Engineer: A single tyrosine stands out as the only aromatic residue at this site on prephenate dehydratase from Fructobacillus. The target, possibly one domain of the enzyme, reads: MPTIHTLGPVTTDSYQAAEHLQDEDPAYQGLAIETHPDFESVYQNLAAYAGDYFLVPTAYQNKDGNNWTNNHYRYLDRLQIATVFHLPTLPMLLTENKSVTNGKAILHAATKELIQQFMKVTDQDLQVDYVPSKPLAQTAFEAGDYQYAIFSKQSFVPHGDLKIIKEYHPEMVWCLYQIK

The starting minibinder, 65 residues long, reads: MSNQDAAEIIQSGKSIEKKLARIAPLLKKLKAGTITPKEEKVLEGLIKQVEKLAKEIEAILKRNQ

Computed backbone of the complex, before any changes:
């Protein structure tokens, strides 16, 4: 039976989008979902996953600026679009730790424009670091290493010096590839 | 336990619940002998997905001992 490959862990938008696909389309309901630490791990190993599926959001971008469009053309011979669907991501949070004043922000590179807008509106010049998933940004933020972060709203509840600054509700187009 | 580990356990539990709800009617068909080959394939896949999610929860609990 084929496997659906996507970004993990199970708390990511991508994993939940894969489950949504299975909820809506019986053709995929019995398939395993395999999670990866980043999308690059799948793109770089497509030959090993021949016959499987790959779920990726069209807003994907990595820390080097490589994006869905670059990979779509790079792997034309390996990827066939099986289906495309509209599904909002999980709500996203811009957060601040009031006890940290280091001018550092942590986020997934695909959300870079959101922090840039915040920097512009607040007239701040932040050092932005990138992680391969939104849950990793939350972990680093909660560890106290970063003044700001962007990550998915999950079980996060503001407490102590950890505050929610802004909430986002992005729409997303999801692309399911069949891997040749 | 970290907030991320707790969130992974909770989400895995929700996913298991959803899959068990789909398994139940397929098991009834299996017992009644009315399950189709396609439905049996789906049932097998759902059971494997529940098993994988349960193993993920177990791994999280083990690393937090």
């Amino acid at each position: 039976m084929p496997t659906i490959h996507t970004l993990g862990p199970v708390t990511t938008d991508s994993y939940q989008a894969a489950e949504h696909l299975q909820d809506e389309d019986p053709a995929y309901q019995g398939l395993a979902i395999e999670t990866h630490p980043d999308f690059e791990s799948v793109y770089q190993n497509l030959a090993a996953y021949a016959g499987d599926y790959f779920l990726v959001p069209t807003a994907y971008q990595n820390k080097d600026g490589n994006n869905w469009t670059n990979n779509h053309y790079r792997y034309l011979d390996r990827l066939q679009i099986a289906t495309v669907f509209h599904l909002p991501t999980l709500p996203m949070l811009l957060t601040e730790n009031k006890s940290v004043t280091n001018g550092k922000a942590i986020l997934h590179a695909a959300t870079k424009e959101l922090i840039q807008q915040f920097m512009k509106v607040t007239d701040q010049d932040l050092q932005v670091d990138y992680v391969p998933s939104k849950p990793l940004a939350q972990t680093a933020f909660e560890a106290g290493d970063y003044q700001y972060a962007i990550f998915s709203k999950q079980s996060f509840v503001p407490h102590g010096d950890l505050k929610i600054i802004k909430e986002y509700h992005p729409e997303m187009v999801w692309c399911l590839y069949q891997i040749k | 336990m970290s907030n991320q580990d707790a969130a992974e356990i909770i989400q895995s539990g929700k996913s298991i619940e959803k899959k068990l709800a789909r398994i139940a009617p397929l098991l009834k068909k299996l017992k009644a002998g009315t399950i189709t080959p396609k439905e049996e394939k789906v049932l097998e896949g759902l059971i494997k997905q529940v098993e994988k999610l349960a193993k993920e929860i177990e791994a999280i609990l083990k690393r937090n001992q």

Analyst: That tyrosine is the target's Y15, in a helix that also carries the acidic E19 and D23. The binder's first helix runs along those acids and the target's P9–T11 loop, while its second meets target M1 and L31–E34. All structures here, and all verdicts on whether binding rises, falls or holds, are computed rather than measured.

Engineer: What would you expect from swapping E8Y into the binder?

Analyst: Expect weaker binding, likely. The binder's E8, in the first helix, rests against target P9 and T11. With tyrosine there, the complex has no reliable predicted pose. The ring may be too bulky for that loop, or the lost charge may matter.

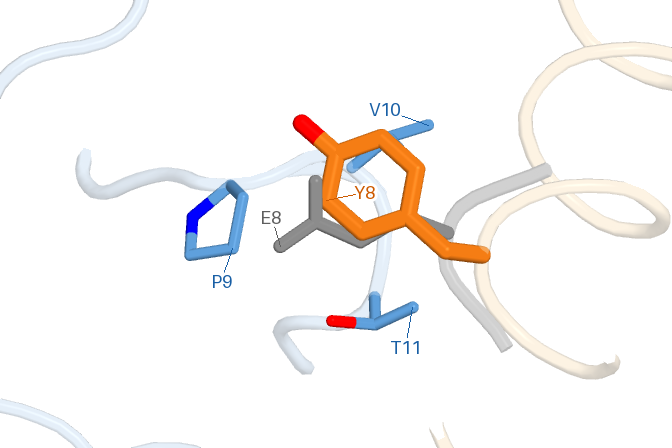
E8Y beside target P9, V10 and T11, with the old side chain gray, the new one orange and target residues blue. Each close-up shows one of several predicted models, with close polar atoms joined by dashes; only those that persist from model to model count as bonds in the text.

Engineer: Rate E8G as a modification.

Analyst: Harmful, most likely, and again the binder cannot be placed with confidence. Glycine leaves nothing to lay against the loop and tends to loosen helices. Since shrinking the residue also hurts, bulk alone seems an incomplete explanation.

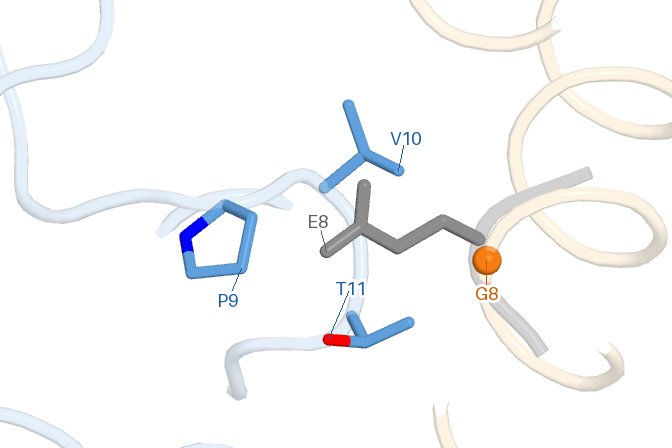
E8G near target P9, V10 and T11.

Engineer: Is the K19F candidate a better binder than the starting design?

Analyst: No, it is predicted to be poorer. The binder's K19, further along the first helix, forms a salt bridge with target E19. Phenylalanine offers neither charge nor hydrogen bonds to this polar patch, which may be why no dependable pose emerges.

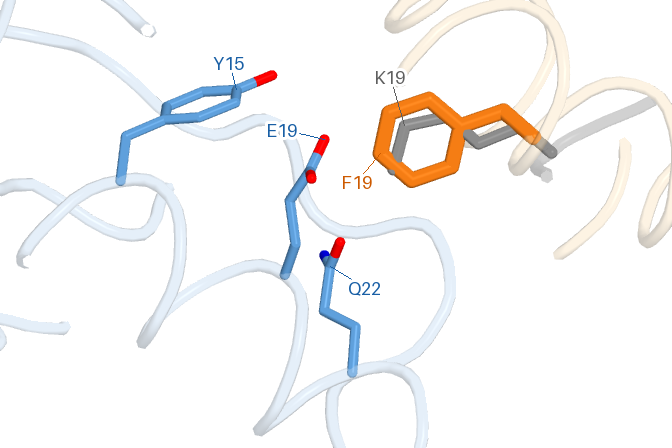
K19F with target Y15, E19 and Q22.

Engineer: Does K19R improve recognition of the target?

Analyst: Yes, predicted recognition improves. Arginine keeps the salt bridge to target E19 and adds a hydrogen bond to target Q22. Its broad guanidinium group can serve several partners at once, a plausible source of the gain. This candidate becomes the parent sequence, the one that further swaps build on.

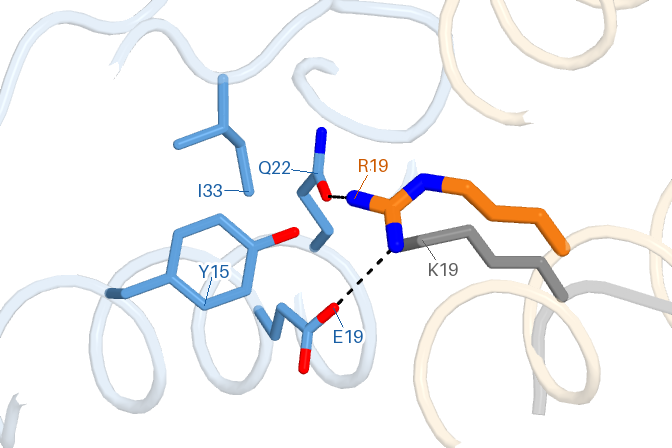
K19R among target Y15, E19, Q22 and I33.

Engineer: How does E8R+L53A compare with the parent sequence in affinity?

Analyst: It falls far short in the prediction, with no trustworthy pose. In the parent, binder E8 lies against target P9, while L53, in the second helix, only grazes target V10 and Y15. One swap reverses a charge and the other trims a leucine that may support the binder's fold. Their effects cannot be separated.

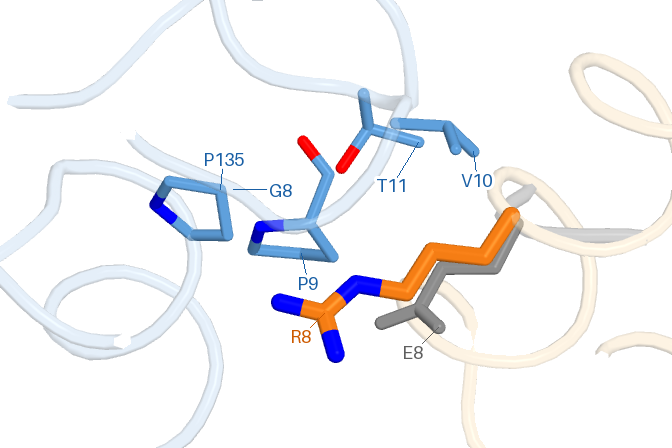
E8R, with the variant laid onto the earlier design's pose, beside target G8, P9, V10, T11 and P135.

Engineer: What would you expect from Q4E+K41M?

Analyst: Expect roughly unchanged binding. Near the start of the binder, glutamate does what glutamine does, hydrogen bonding to target T11 and sitting against P135. In the second helix, methionine takes over lysine's contact with target M1. Neither contact appears to depend on charge, and the parent sequence stays.

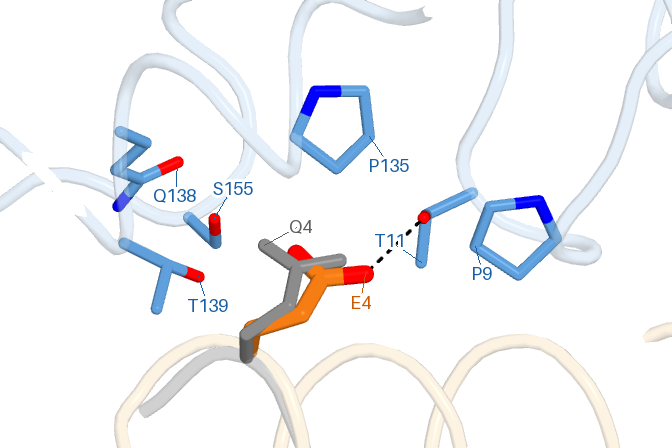
Q4E with target P9, T11, P135, Q138, T139 and S155.

Engineer: Rate A7I+K41Y.

Analyst: Harmful, most likely. The binder's A7, in the first helix, just brushes target T11 and S155, and isoleucine presses more fully against S155. Tyrosine at 41 still meets target M1, but binder Q11 loses its contact with target Q16. The added bulk may nudge the helix, though neither swap can be singled out.

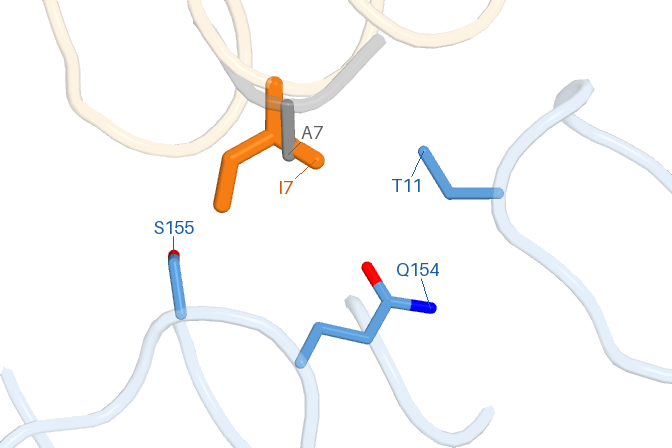
A7I near target T11, Q154 and S155.

Engineer: Is K41A a better binder than the parent sequence?

Analyst: No, they are predicted to be on par. Alanine hardly reaches target M1, where lysine lies against it, so that contact seems to contribute little. The parent keeps its lysine.

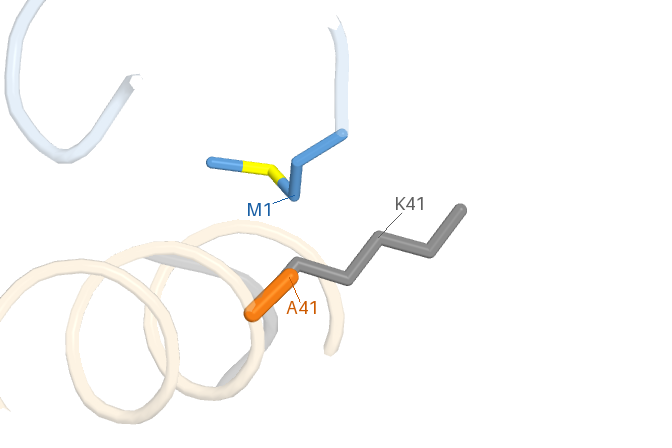
K41A beside target M1.

Engineer: Does E8D+L53V improve recognition?

Analyst: No, predicted recognition worsens sharply, and the pose becomes uncertain. Aspartate keeps the charge of binder E8 but has less reach toward target P9. Valine shortens the side chain near target V10 and Y15. Both suit helices less well than the residues they replace, so either could be responsible.

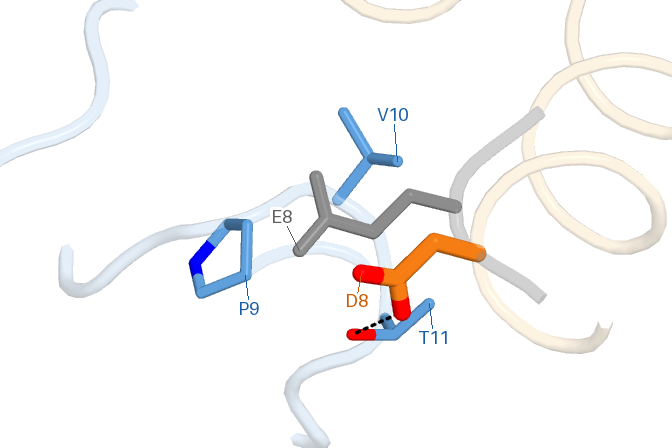
E8D with target P9, V10 and T11.

Engineer: How does K18R compare with the parent sequence?

Analyst: Its modelled affinity matches closely. The binder's K18, in the first helix, pairs with target D23. Arginine retains that bridge, lies against target E19 and forms a second bridge there. Exposed ion pairs often gain little because they compete with water, which may apply here. The swap is not kept.

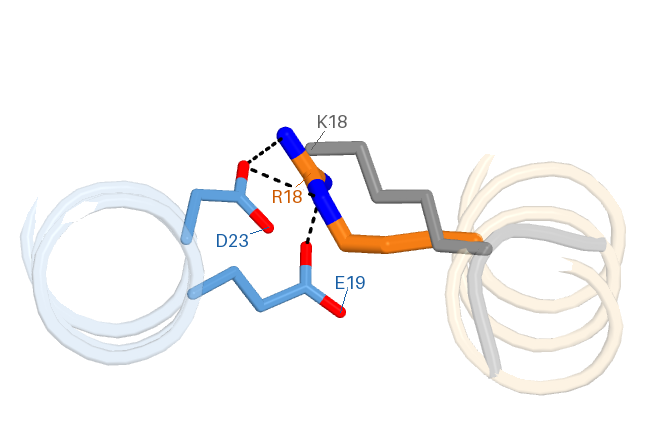
K18R with target E19 and D23.

Engineer: What would you expect from Q4R+E8G?

Analyst: Expect much weaker binding, likely. No convincing pose remains for binder position 4 to meet target T11 and P135, or for position 8 to meet P9. E8G is already unfavorable alone in the starting design. Arginine may add to the damage, but it is not assessed separately.

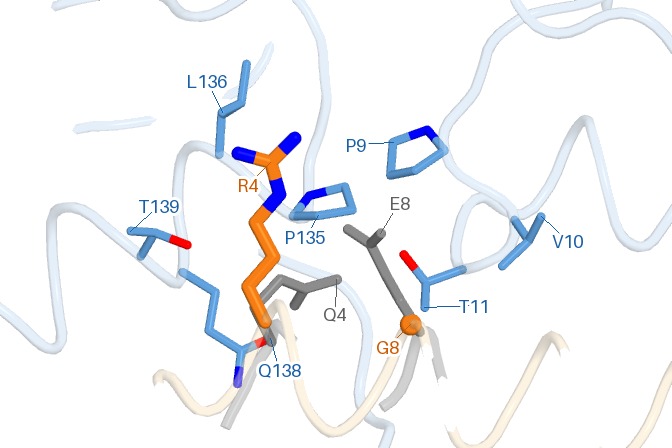
Q4R+E8G near target P9, V10, T11, P135, L136, Q138 and T139.

Engineer: Rate R22K+K41A.

Analyst: Beneficial, most likely. At binder position 22, in the first helix, lysine preserves arginine's salt bridge to target D23 and gives up its contact with Q29. Alanine at 41 sits against target M1. Since K41A alone is neutral, the gain probably comes from R22K or from the pairing, though the contacts do not show why. Both swaps enter the parent sequence.

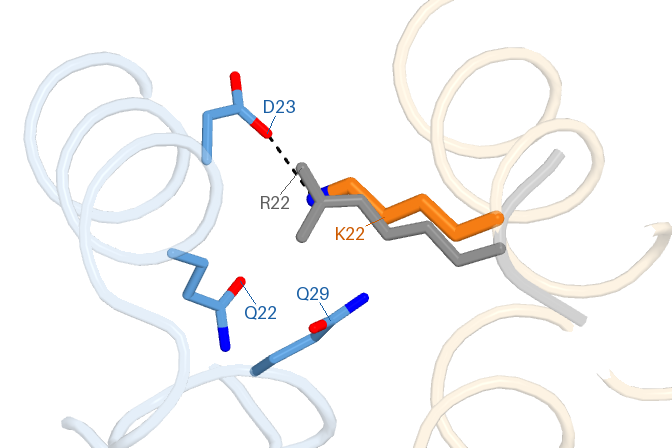
R22K with target Q22, D23 and Q29.

Engineer: Is Q4N+R19K a better binder than that parent?

Analyst: No, it is computed to be poorer. Like the parent's Q4, asparagine rests on target P135 and hydrogen bonds to its backbone, and it adds a bond to T139. Lysine at 19 keeps the bridge to target E19 but loses Q22. Meanwhile, binder E8 picks up target T11, and binder Q49 trades its bond to the target backbone at I33 for bonds at G30 and L31. The drop fits the earlier preference for arginine at 19, although Q4N may share the blame.

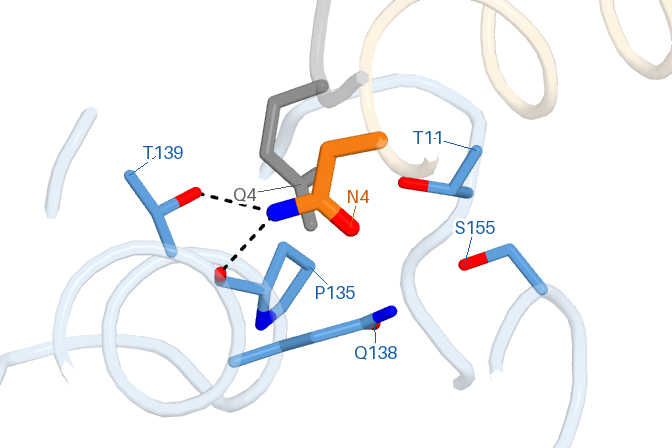
Q4N with target T11, P135, Q138, T139 and S155.

Engineer: Does K18R improve recognition now that the parent carries K22 and A41?

Analyst: No, predicted recognition is essentially unaffected. Arginine keeps the bridge to target D23 and touches E19, this time without an ion pair, while binder K22 settles against D23. Either basic residue seems adequate, and K18 stays.

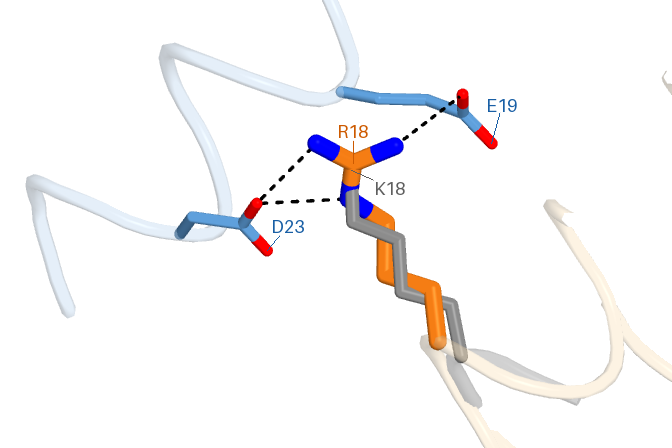
K18R beside target E19 and D23.

Engineer: How does L46D compare with the parent sequence?

Analyst: It outperforms the parent in predicted affinity and is kept. The binder's L46, in the second helix, lies against target G30, which aspartate scarcely reaches. Binder R19 gains a hydrogen bond to the backbone of target L31, and binder Q49 gains one to target Y15. In exchange, R19 loses its bridge to target E19, and binder N3 its bond to target E142. Removing leucine's bulk may let the helices settle differently, since aspartate itself makes almost no contact.

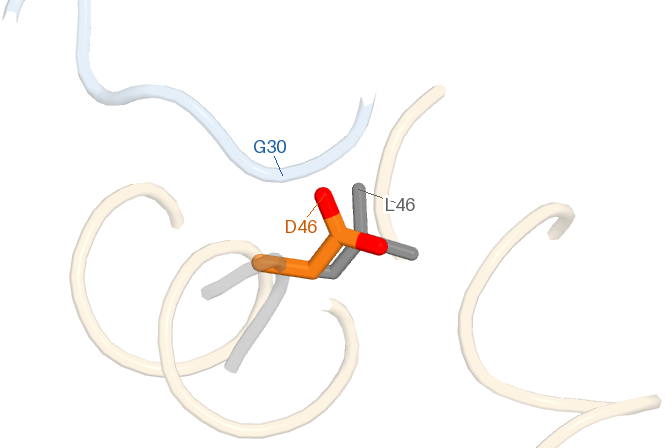
L46D beside target G30.

Engineer: Which design comes out best overall?

Analyst: That candidate, which carries K19R+R22K+K41A+L46D. It is predicted to bind far better than the starting design, with a confidently modelled interface. Its sequence is: MSNQDAAEIIQSGKSIEKRLAKIAPLLKKLKAGTITPKEEAVLEGDIKQVEKLAKEIEAILKRNQ

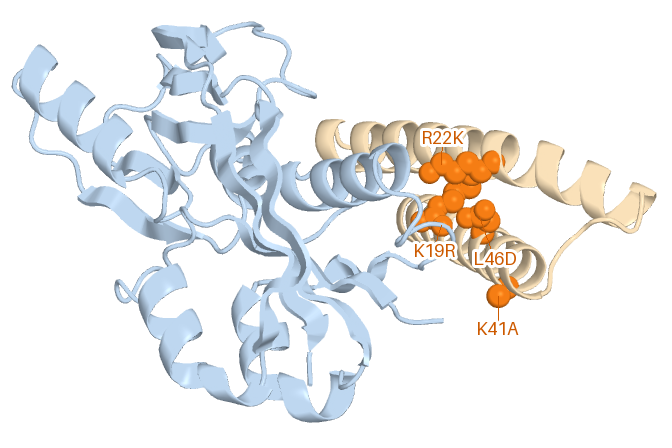
The whole final complex, with the target pale blue, the binder pale orange and side chains that differ from the start as orange spheres.

Engineer: So what does this target want from a binder?

Analyst: The predictions favor a basic face on the first helix, opposite the target's acids. Binder K18 bridges target E19 and D23, and arginine serves about equally there. Lysine at 22 pairs with D23, and binder S15 hydrogen bonds to E19. Position 19 does best with arginine, which ends up bonding to target Q22 and the L31 backbone.

Toward the target's P9–T11 loop, they favor glutamate at binder position 8, since every candidate replacing it loses a reliable pose. Binder Q4 and Q11 add hydrogen bonds to target T11 and Q154, respectively.

On the second helix, binder Q49 bonds to target Y15 and the I33 backbone, K52 pairs with target E34, and V42 rests on target Q29. Alanine suffices at 41, and aspartate is preferred to leucine at 46.

The predictions argue against tyrosine or glycine at 8 and phenylalanine at 19. Enlarging A7 or shortening L53 also calls for caution, though those swaps appear only alongside others. Extra contacts alone do not reliably improve predicted binding to this target.